Nanobody variants against a Streptosporangiaceae carrier domain-containing protein

The target is a carrier domain-containing protein from Streptosporangiaceae, or possibly one domain of it.

Target sequence: MGSVTTLTDQVREIWEEVLGISPIDDNDDIFDLGGHSLTITQIIARMRKRLDIEVSLDDFFDNPTIAGIVESLGDD

Starting nanobody, numbered sequentially along the chain: DVQLVESGGGLVQPGGSLRLSCAASGRTFSLEAMGWFRQAPGKEREFIGAIRLDSGRTYYALSEYGRFTISRDNSKNTLYLQMNSLRPEDTAVYYCAASLPRRIISAGAYDYWGQGTLVTVSS

This is the structural model for those sequences.
Amino acid sequence: MGSVTTLTDQVREIWEEVLGISPIDDNDDIFDLGGHSLTITQIIARMRKRLDIEVSLDDFFDNPTIAGIVESLGDD
Amino acid sequence: DVQLVESGGGLVQPGGSLRLSCAASGRTFSLEAMGWFRQAPGKEREFIGAIRLDSGRTYYALSEYGRFTISRDNSKNTLYLQMNSLRPEDTAVYYCAASLPRRIISAGAYDYWGQGTLVTVSS
């Protein structure tokens, strides 16, 4: 992972791909962007596959923004 | 109690540009988002983009590649859609929509709709 691309940037890209829109603000609530259980499941799967990050549905409901999800991970 | 009136549609040649306007009137203070959709004959209504009225943040369908720009004039309650590099496949009825809820992508999130303005791209 390059120093130019942050974890937040990588998560945002996944959200934009799944939701089909851009740009997404880090503090946009996914449910305001039209997110629901199916789209959230798709985001979770891509985060696991591409970023090696495990996030549950409950984590998303508790942290419904990109900034919140990244903060909850504590990986960097 | 919110009325939306689109204007600016018409016939344009491929490669051309067009600016659509949507004038909002009535009880507009409660609106949280406005957006543009289009529908070609025989196709589902397609999201183009939206703006949140509290922040001015804009969101676009990825399929548009930056050919289209949404802007607004807060003093006139008017939403604009600037369309550049138009192609025959852009031919559709273009709709302005407004929403009380914060959701911005799906047509079902929008409570108020204009009558639509036809854009025809043809040589």
């Amino acid at each position: 992972m390059g120093s130019v691309t942050t974890l937040t940037d990588q998560v945002r890209e996944i959200w934009e791909e799944v939701l089909g829109i851009s740009p997404i603000d880090d503090n946009d609530d996914i449910f305001d962007l039209g997110g629901h259980s199916l789209t959230i499941t798709q985001i979770i799967a891509r985060m696991r596959k591409r970023l090696d990050i495990e996030v549950s549905l409950d984590d998303f409901f508790d942290n419904p923004t990109i900034a919140g999800i990244v903060e909850s991970l504590g990986d960097d | 109690d919110v009325q939306l009136v689109e204007s600016g549609g018409g016939l344009v040649q491929p490669g051309g540009s067009l600016r659509l306007s949507c004038a909002a009137s009535g009880r507009t203070f409660s609106l949280e988002a406005m957006g543009w959709f289009r529908q070609a004959p025989g196709k589902e209504r397609e999201f183009i983009g939206a703006i949140r009225l509290d922040s001015g943040r804009t969101y676009y369908a990825l399929s548009e590649y930056g050919r289209f720009t949404i802007s607004r004039d807060n003093s006139k309650n008017t939403l604009y859609l600037q369309m550049n590099s138009l192609r025959p496949e852009d031919t559709a009825v273009y709709y302005c929509a407004a929403s009380l809820p914060r959701r911005i992508i799906s047509a079902g999130a929008y409570d108020y709709w204009g009558q639509g303005t036809l854009v025809t791209v043809s040589s």

All structures and binding effects described here are computed, and none is measured.

The first candidate is P101G. With this mutation installed, the nanobody is predicted to be a far superior binder to the starting design. Position 101 lies in CDR3, where neither proline nor glycine keeps a lasting contact with the target. Elsewhere, binder Arg52 loses its salt bridge to target Asp28, so the contacts do not explain the gain. Glycine may allow a loop shape that the proline ring restricts. P101G is carried forward.

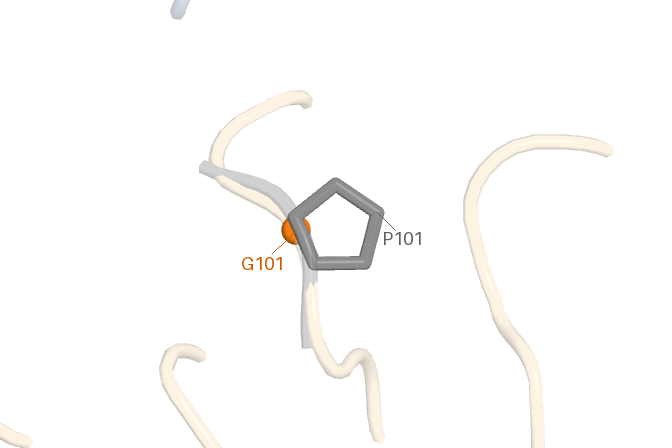
P101G, with the old side chain gray and the new residue orange; target residues, blue in close-ups, are too distant to appear here. Dashes in these pictures mark polar contacts in a single prediction; the text counts only contacts that most of the models share.

It would seem that Y59Q/I104Y leaves predicted affinity far lower than in the best design so far. In CDR2, Tyr59 hydrogen-bonds to target Asp28 and rests against Asp28 and Leu33. Glutamine keeps a bond to Asp28 and adds one to the target's Pro23 backbone, but gives up the packing. In CDR3, Ile104 also lies against target Leu33, which the replacement tyrosine only grazes. Uncovering that leucine is a plausible cost, though neither mutation can be blamed alone.

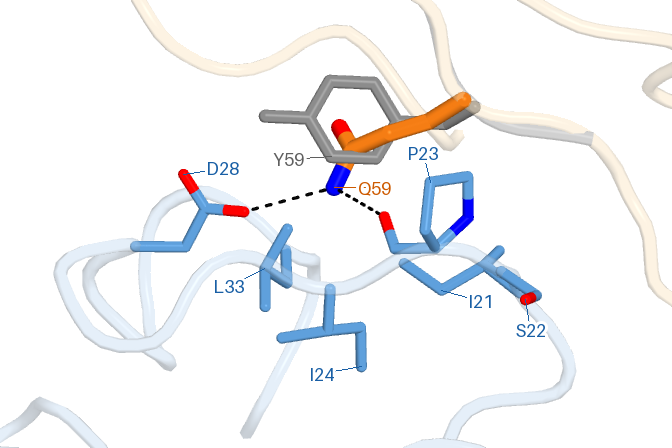
Y59Q beside target Ile21, Pro23, Asp28 and Leu33.

What R52P/I104A does to modelled binding, relative to the best design so far, is reduce it sharply. Beforehand, Arg52 in CDR2 skims target Asp28, Asp32 and Leu33, while binder Ile104 leans on that leucine. The variant cannot be placed reliably on the target, so its contacts are unknown. Proline could distort CDR2, and alanine offers less nonpolar surface, but both explanations are conjecture.

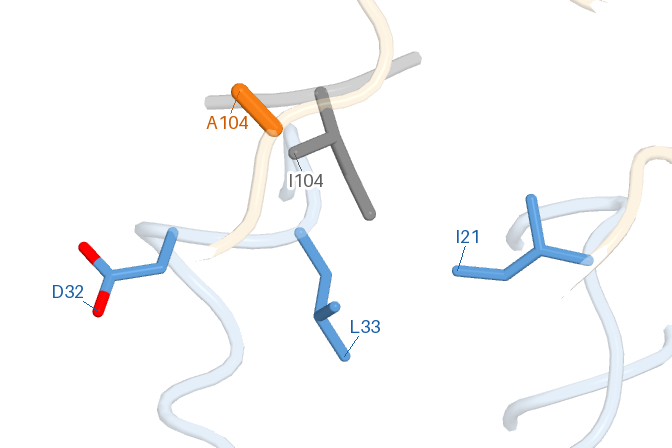
I104A with target Ile21, Asp32 and Leu33.

As a result of S106N, predicted affinity toward the target is gained. Ser106 in CDR3 has no persistent partner, whereas the longer asparagine just reaches target Gly34. Next to it, binder Ile105 gains a main-chain hydrogen bond with target Leu33. The benefit may come from seating this stretch of CDR3 more closely against the target loop. S106N joins P101G in the best design so far.

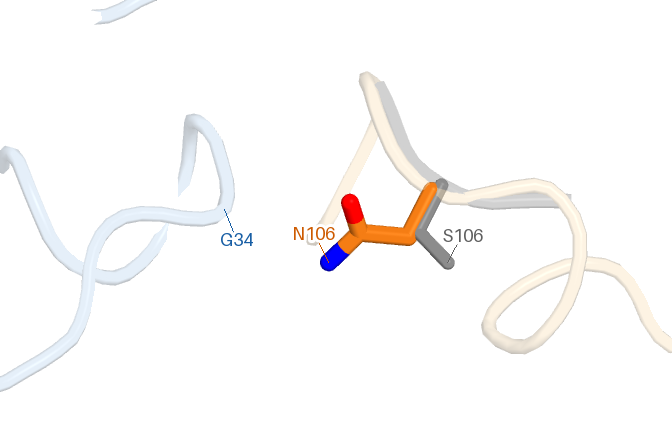
S106N near target Gly34.

With Y59A installed, the nanobody is expected to prove a far inferior binder. Alanine only brushes target Ser22 and Pro23, and the tyrosine's hydrogen bond to target Asp28 disappears along with its packing against Asp28 and Leu33. Binder Ile104 also loses its packing against that leucine, and Ile105 its backbone bond to it. This single mutation suggests that Tyr59 both grips the target and helps CDR3 sit properly.

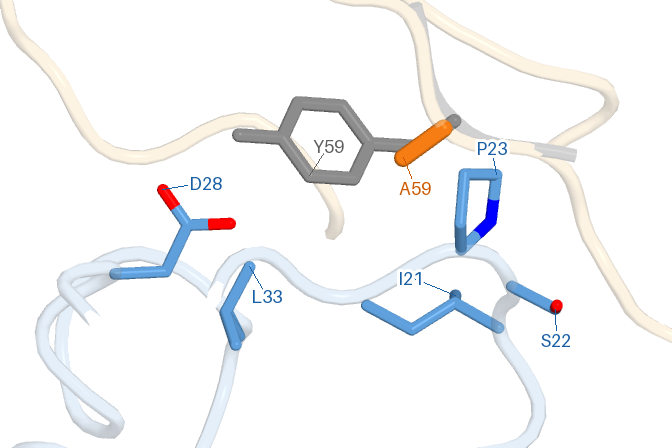
Y59A among target Ser22, Pro23, Asp28 and Leu33.

It would seem that I105V leaves computed affinity about where it was. Valine at this CDR3 position nestles against target Ile21 and Leu33 as isoleucine does, although the backbone bond to Leu33 is lost. Contacts with target Asp32 are reshuffled: binder Arg102 loses its salt bridge, Arg52 gains one, and Ile104 gains a backbone bond. A slightly smaller beta-branched side chain appears sufficient, but it offers no advantage and Ile105 stays.

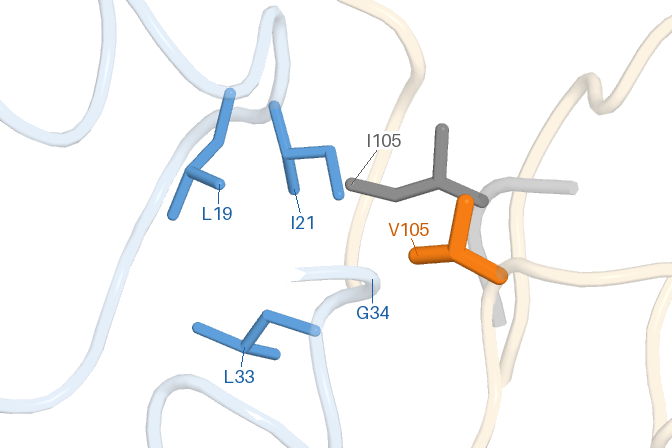
I105V facing target Leu19, Ile21, Leu33 and Gly34.

What R103N/I104L does to predicted binding, relative to the best design so far, is improve it. In CDR3, Arg103 lies against target Gly34, while asparagine makes only glancing contact with Phe31, Asp32 and Gly34. Binder Leu104 preserves the packing against target Leu33 and adds a main-chain hydrogen bond with Asp32. Binder Asn106 now bonds to the backbone of target Gly34, although binder Ile105 no longer packs against target Leu33. A closer fit to the target backbone may explain the gain, which belongs to the pair. Both mutations are carried forward.

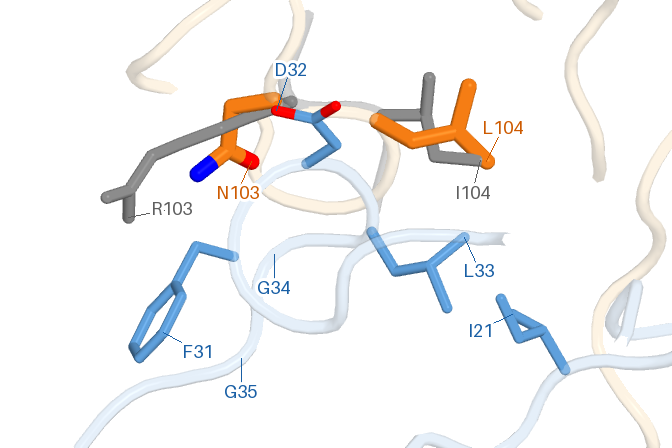
R103N/I104L alongside target Phe31, Asp32, Leu33 and Gly34.

As a result of I105Y, a great deal of modelled affinity is lost. Tyrosine still meets target Ile21 but lacks the isoleucine's backbone bond with target Leu33. Other binder residues let go as well: Leu104 stops packing against that leucine, and Arg52 and Asn106 lose their bonds to the backbone of target Asp32 and Gly34, respectively. The ring is probably too bulky to let CDR3 lie close.

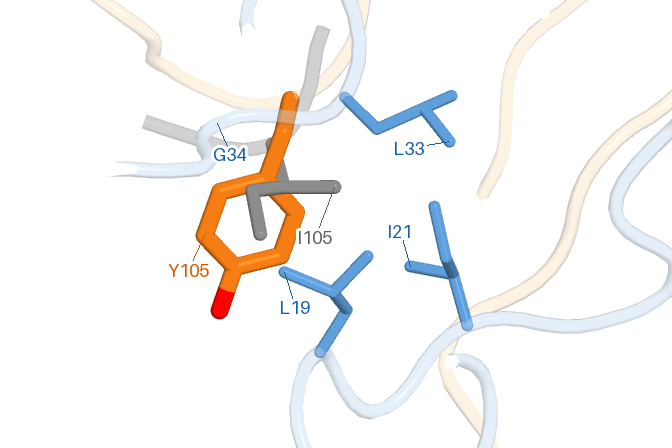
I105Y with target Leu19, Ile21, Leu33 and Gly34.

With Y59H installed, the nanobody is predicted to be an inferior binder. Histidine hydrogen-bonds to the backbone of target Pro23, but reproduces neither the tyrosine's bond to Asp28 nor its packing against Asp28 and Leu33. Binder Arg57 also ceases to rest on target Asp25. A smaller, more polar ring apparently cannot span the surface that tyrosine covers.

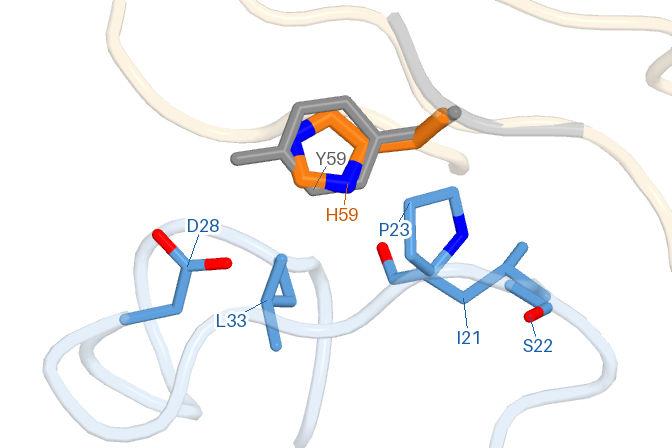
Y59H near target Pro23, Asp28 and Leu33.

It would seem that the reversion N106S leaves predicted affinity far lower. Serine finds no stable contact to replace the asparagine's hydrogen bond to the backbone of target Gly34. At target Leu33, binder Leu104 loses its packing and Ile105 trades its backbone bond for packing. Binder Arg52 also loses its bond to target Asp32. In agreement with the earlier S106N result, the longer amide seems to secure this end of CDR3.

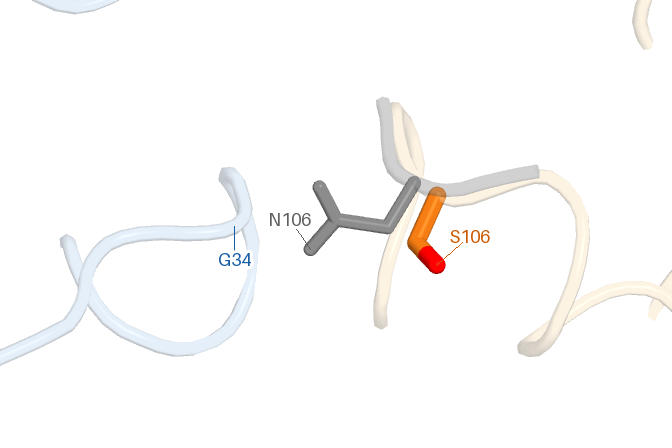
N106S next to target Gly34.

What R57K/Y59R does to computed binding, relative to the best design so far, is reduce it. In CDR2, Lys57 keeps the arginine's salt bridge to target Asp25 but not its packing. Binder Arg59 forms salt bridges with target Asp25 and Asp28, bonds to the Pro23 backbone, and lies against Pro23 and Leu33. Despite this apparent match to an acidic surface, the pair falls short. Exposed salt bridges from flexible side chains may be worth less than the packing lost against the two aspartates.

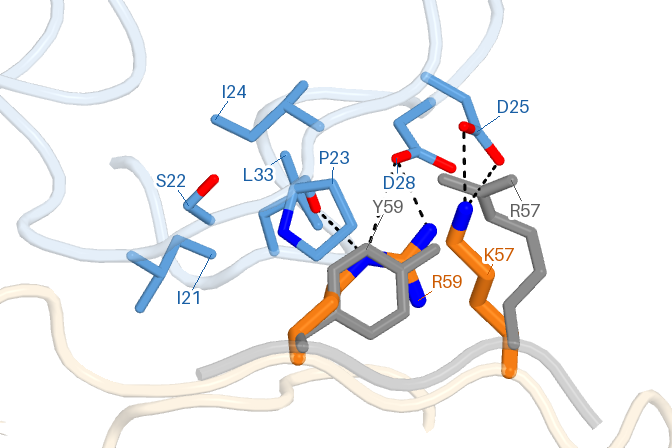
R57K/Y59R with target Pro23, Asp25, Asp28 and Leu33.

As a result of T58V/N103P, expected affinity falls steeply. Position 58 in CDR2 only grazes target Pro23, whether threonine or valine. Binder Pro103, like the asparagine, touches the target lightly, but neighbouring Leu104 loses its main-chain bond with target Asp32. Proline may bend CDR3 away from the geometry that bond needs, although a contribution from T58V cannot be excluded.

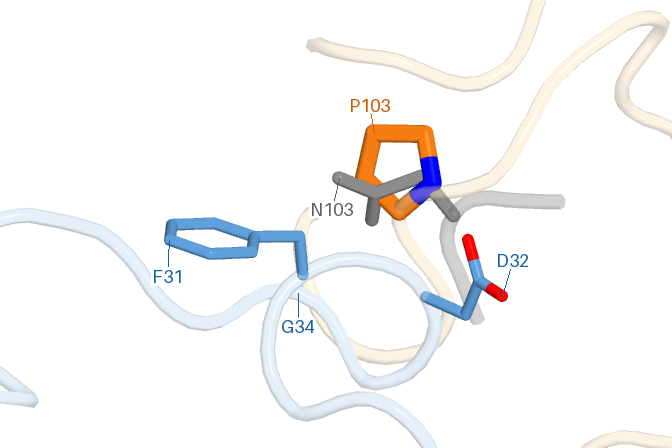
N103P beside target Phe31, Asp32 and Gly34.

With R52K/N106D installed, the nanobody is modelled as a far inferior binder. Lys52 exchanges the arginine's hydrogen bond to the backbone of target Asp32 for salt bridges with Asp28 and Asp32. Binder Asp106 loses hold of target Gly34, and the backbone bond between binder Ile105 and target Leu33 goes too. Aspartate lacks asparagine's side-chain hydrogen-bond donor and brings negative charge toward an acidic site, either of which could contribute.

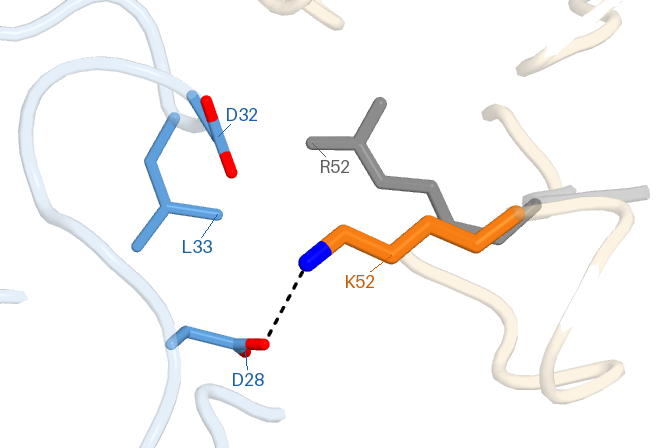
R52K with target Asp28, Asp32 and Leu33.

It would seem that R52K alone leaves predicted affinity lower than in the best design so far. Lysine makes a salt bridge to target Asp28 in place of the bond to the Asp32 backbone. Since the charge is unchanged, the reach and hydrogen-bonding geometry of arginine probably matter. The loss is milder than with R52K/N106D, which implies that N106D adds a penalty in that pair.

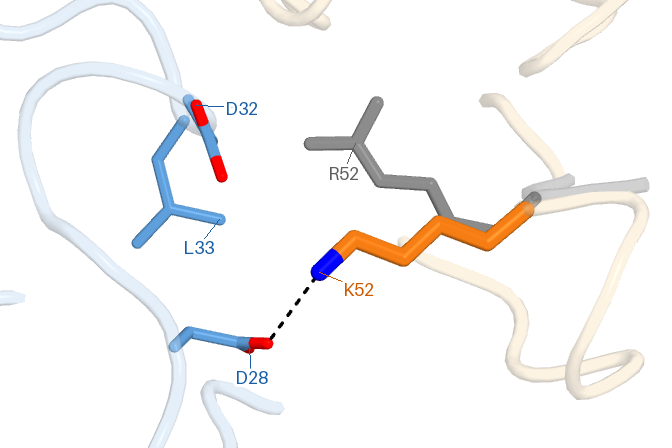
R52K as a single mutation, near target Asp28, Asp32 and Leu33.

What N103E/I105Y does to modelled binding is reduce it greatly. Binder Glu103 settles against target Gly34, which the asparagine only brushes. Binder Tyr105 keeps contact with target Ile21 but loses the backbone bond with Leu33. Binder Arg52, Leu104 and Asn106 shed the same contacts as with I105Y alone, so the tyrosine is the likely cause, and glutamate does not rescue it.

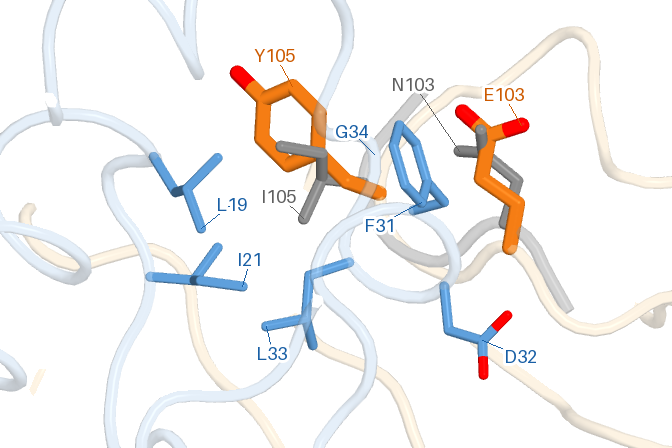
N103E/I105Y among target Ile21, Phe31, Asp32, Leu33 and Gly34.

As a result of L104F/I105L, much predicted affinity is lost. Binder Phe104 presses against target Ile21 and Leu33 but forfeits the backbone bond with Asp32. Binder Leu105 merely skims target Leu19, Ile21 and Leu33, where isoleucine packs against Ile21 and bonds to the Leu33 backbone. The bond from binder Asn106 to target Gly34 also disappears. Both replacements are hydrophobic, so the trouble is probably shape, though their separate effects are unknown.

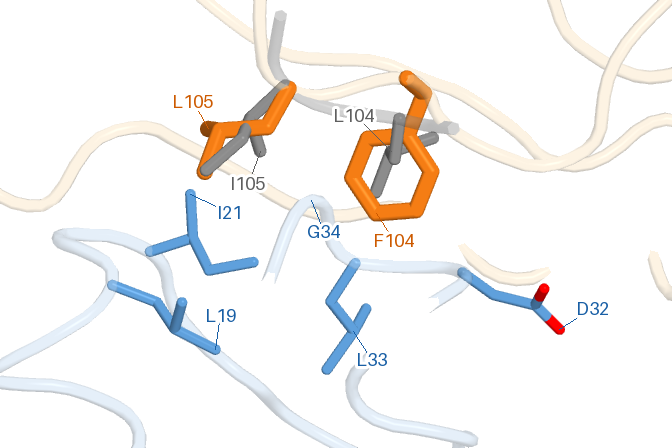
L104F/I105L facing target Leu19, Ile21, Asp32 and Leu33.

The best design overall carries P101G/R103N/I104L/S106N. It is predicted to bind far better than the starting nanobody, and its interface is modelled with confidence.

Final sequence: DVQLVESGGGLVQPGGSLRLSCAASGRTFSLEAMGWFRQAPGKEREFIGAIRLDSGRTYYALSEYGRFTISRDNSKNTLYLQMNSLRPEDTAVYYCAASLGRNLINAGAYDYWGQGTLVTVSS

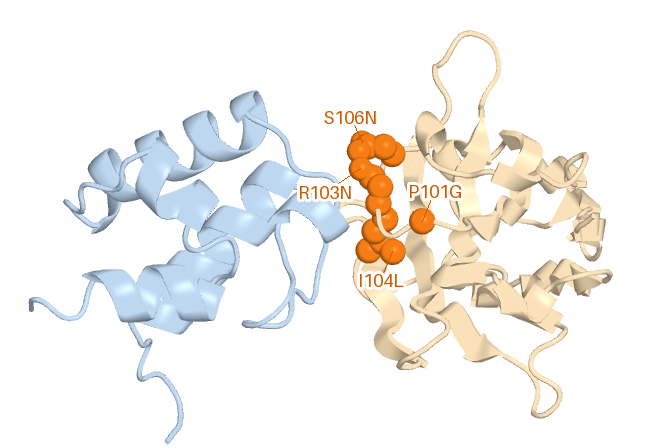
The final complex, with the target pale blue, the binder pale orange and the side chains that differ from the start as orange spheres.

The predictions favor a binder that covers target Ile21 and Leu33 and hydrogen-bonds to the exposed loop backbone around them. In CDR3, that means Leu104 bonding through its main chain to target Asp32, Ile105 doing the same to target Leu33, and Asn106 reaching target Gly34. Binder position 105 suits a beta-branched side chain, either isoleucine or valine. Glycine is strongly preferred to proline at 101, while Asn103 and Leu104 are supported only as a pair.

In CDR2, the predictions favor Tyr59, which combines packing with a bond to target Asp28, and arginine over lysine at 52. Binder Arg57 and Arg102 pair with target Asp25 and Asp32, respectively. Framework residues Phe47, Tyr60 and Leu62 hold the target stretch from Gly20 to Ser22, but like Arg102 they are not varied here.

The changes to avoid, on these predictions, are alanine or histidine at binder position 59, tyrosine at 105, and serine or aspartate at 106. Aromatic residues at 104 and proline at 52 or 103 are suspect, though seen only in double mutants. Acidic as this site is, added salt bridges do not by themselves raise computed affinity, and the favored designs preserve close packing and hydrogen bonds to the target backbone.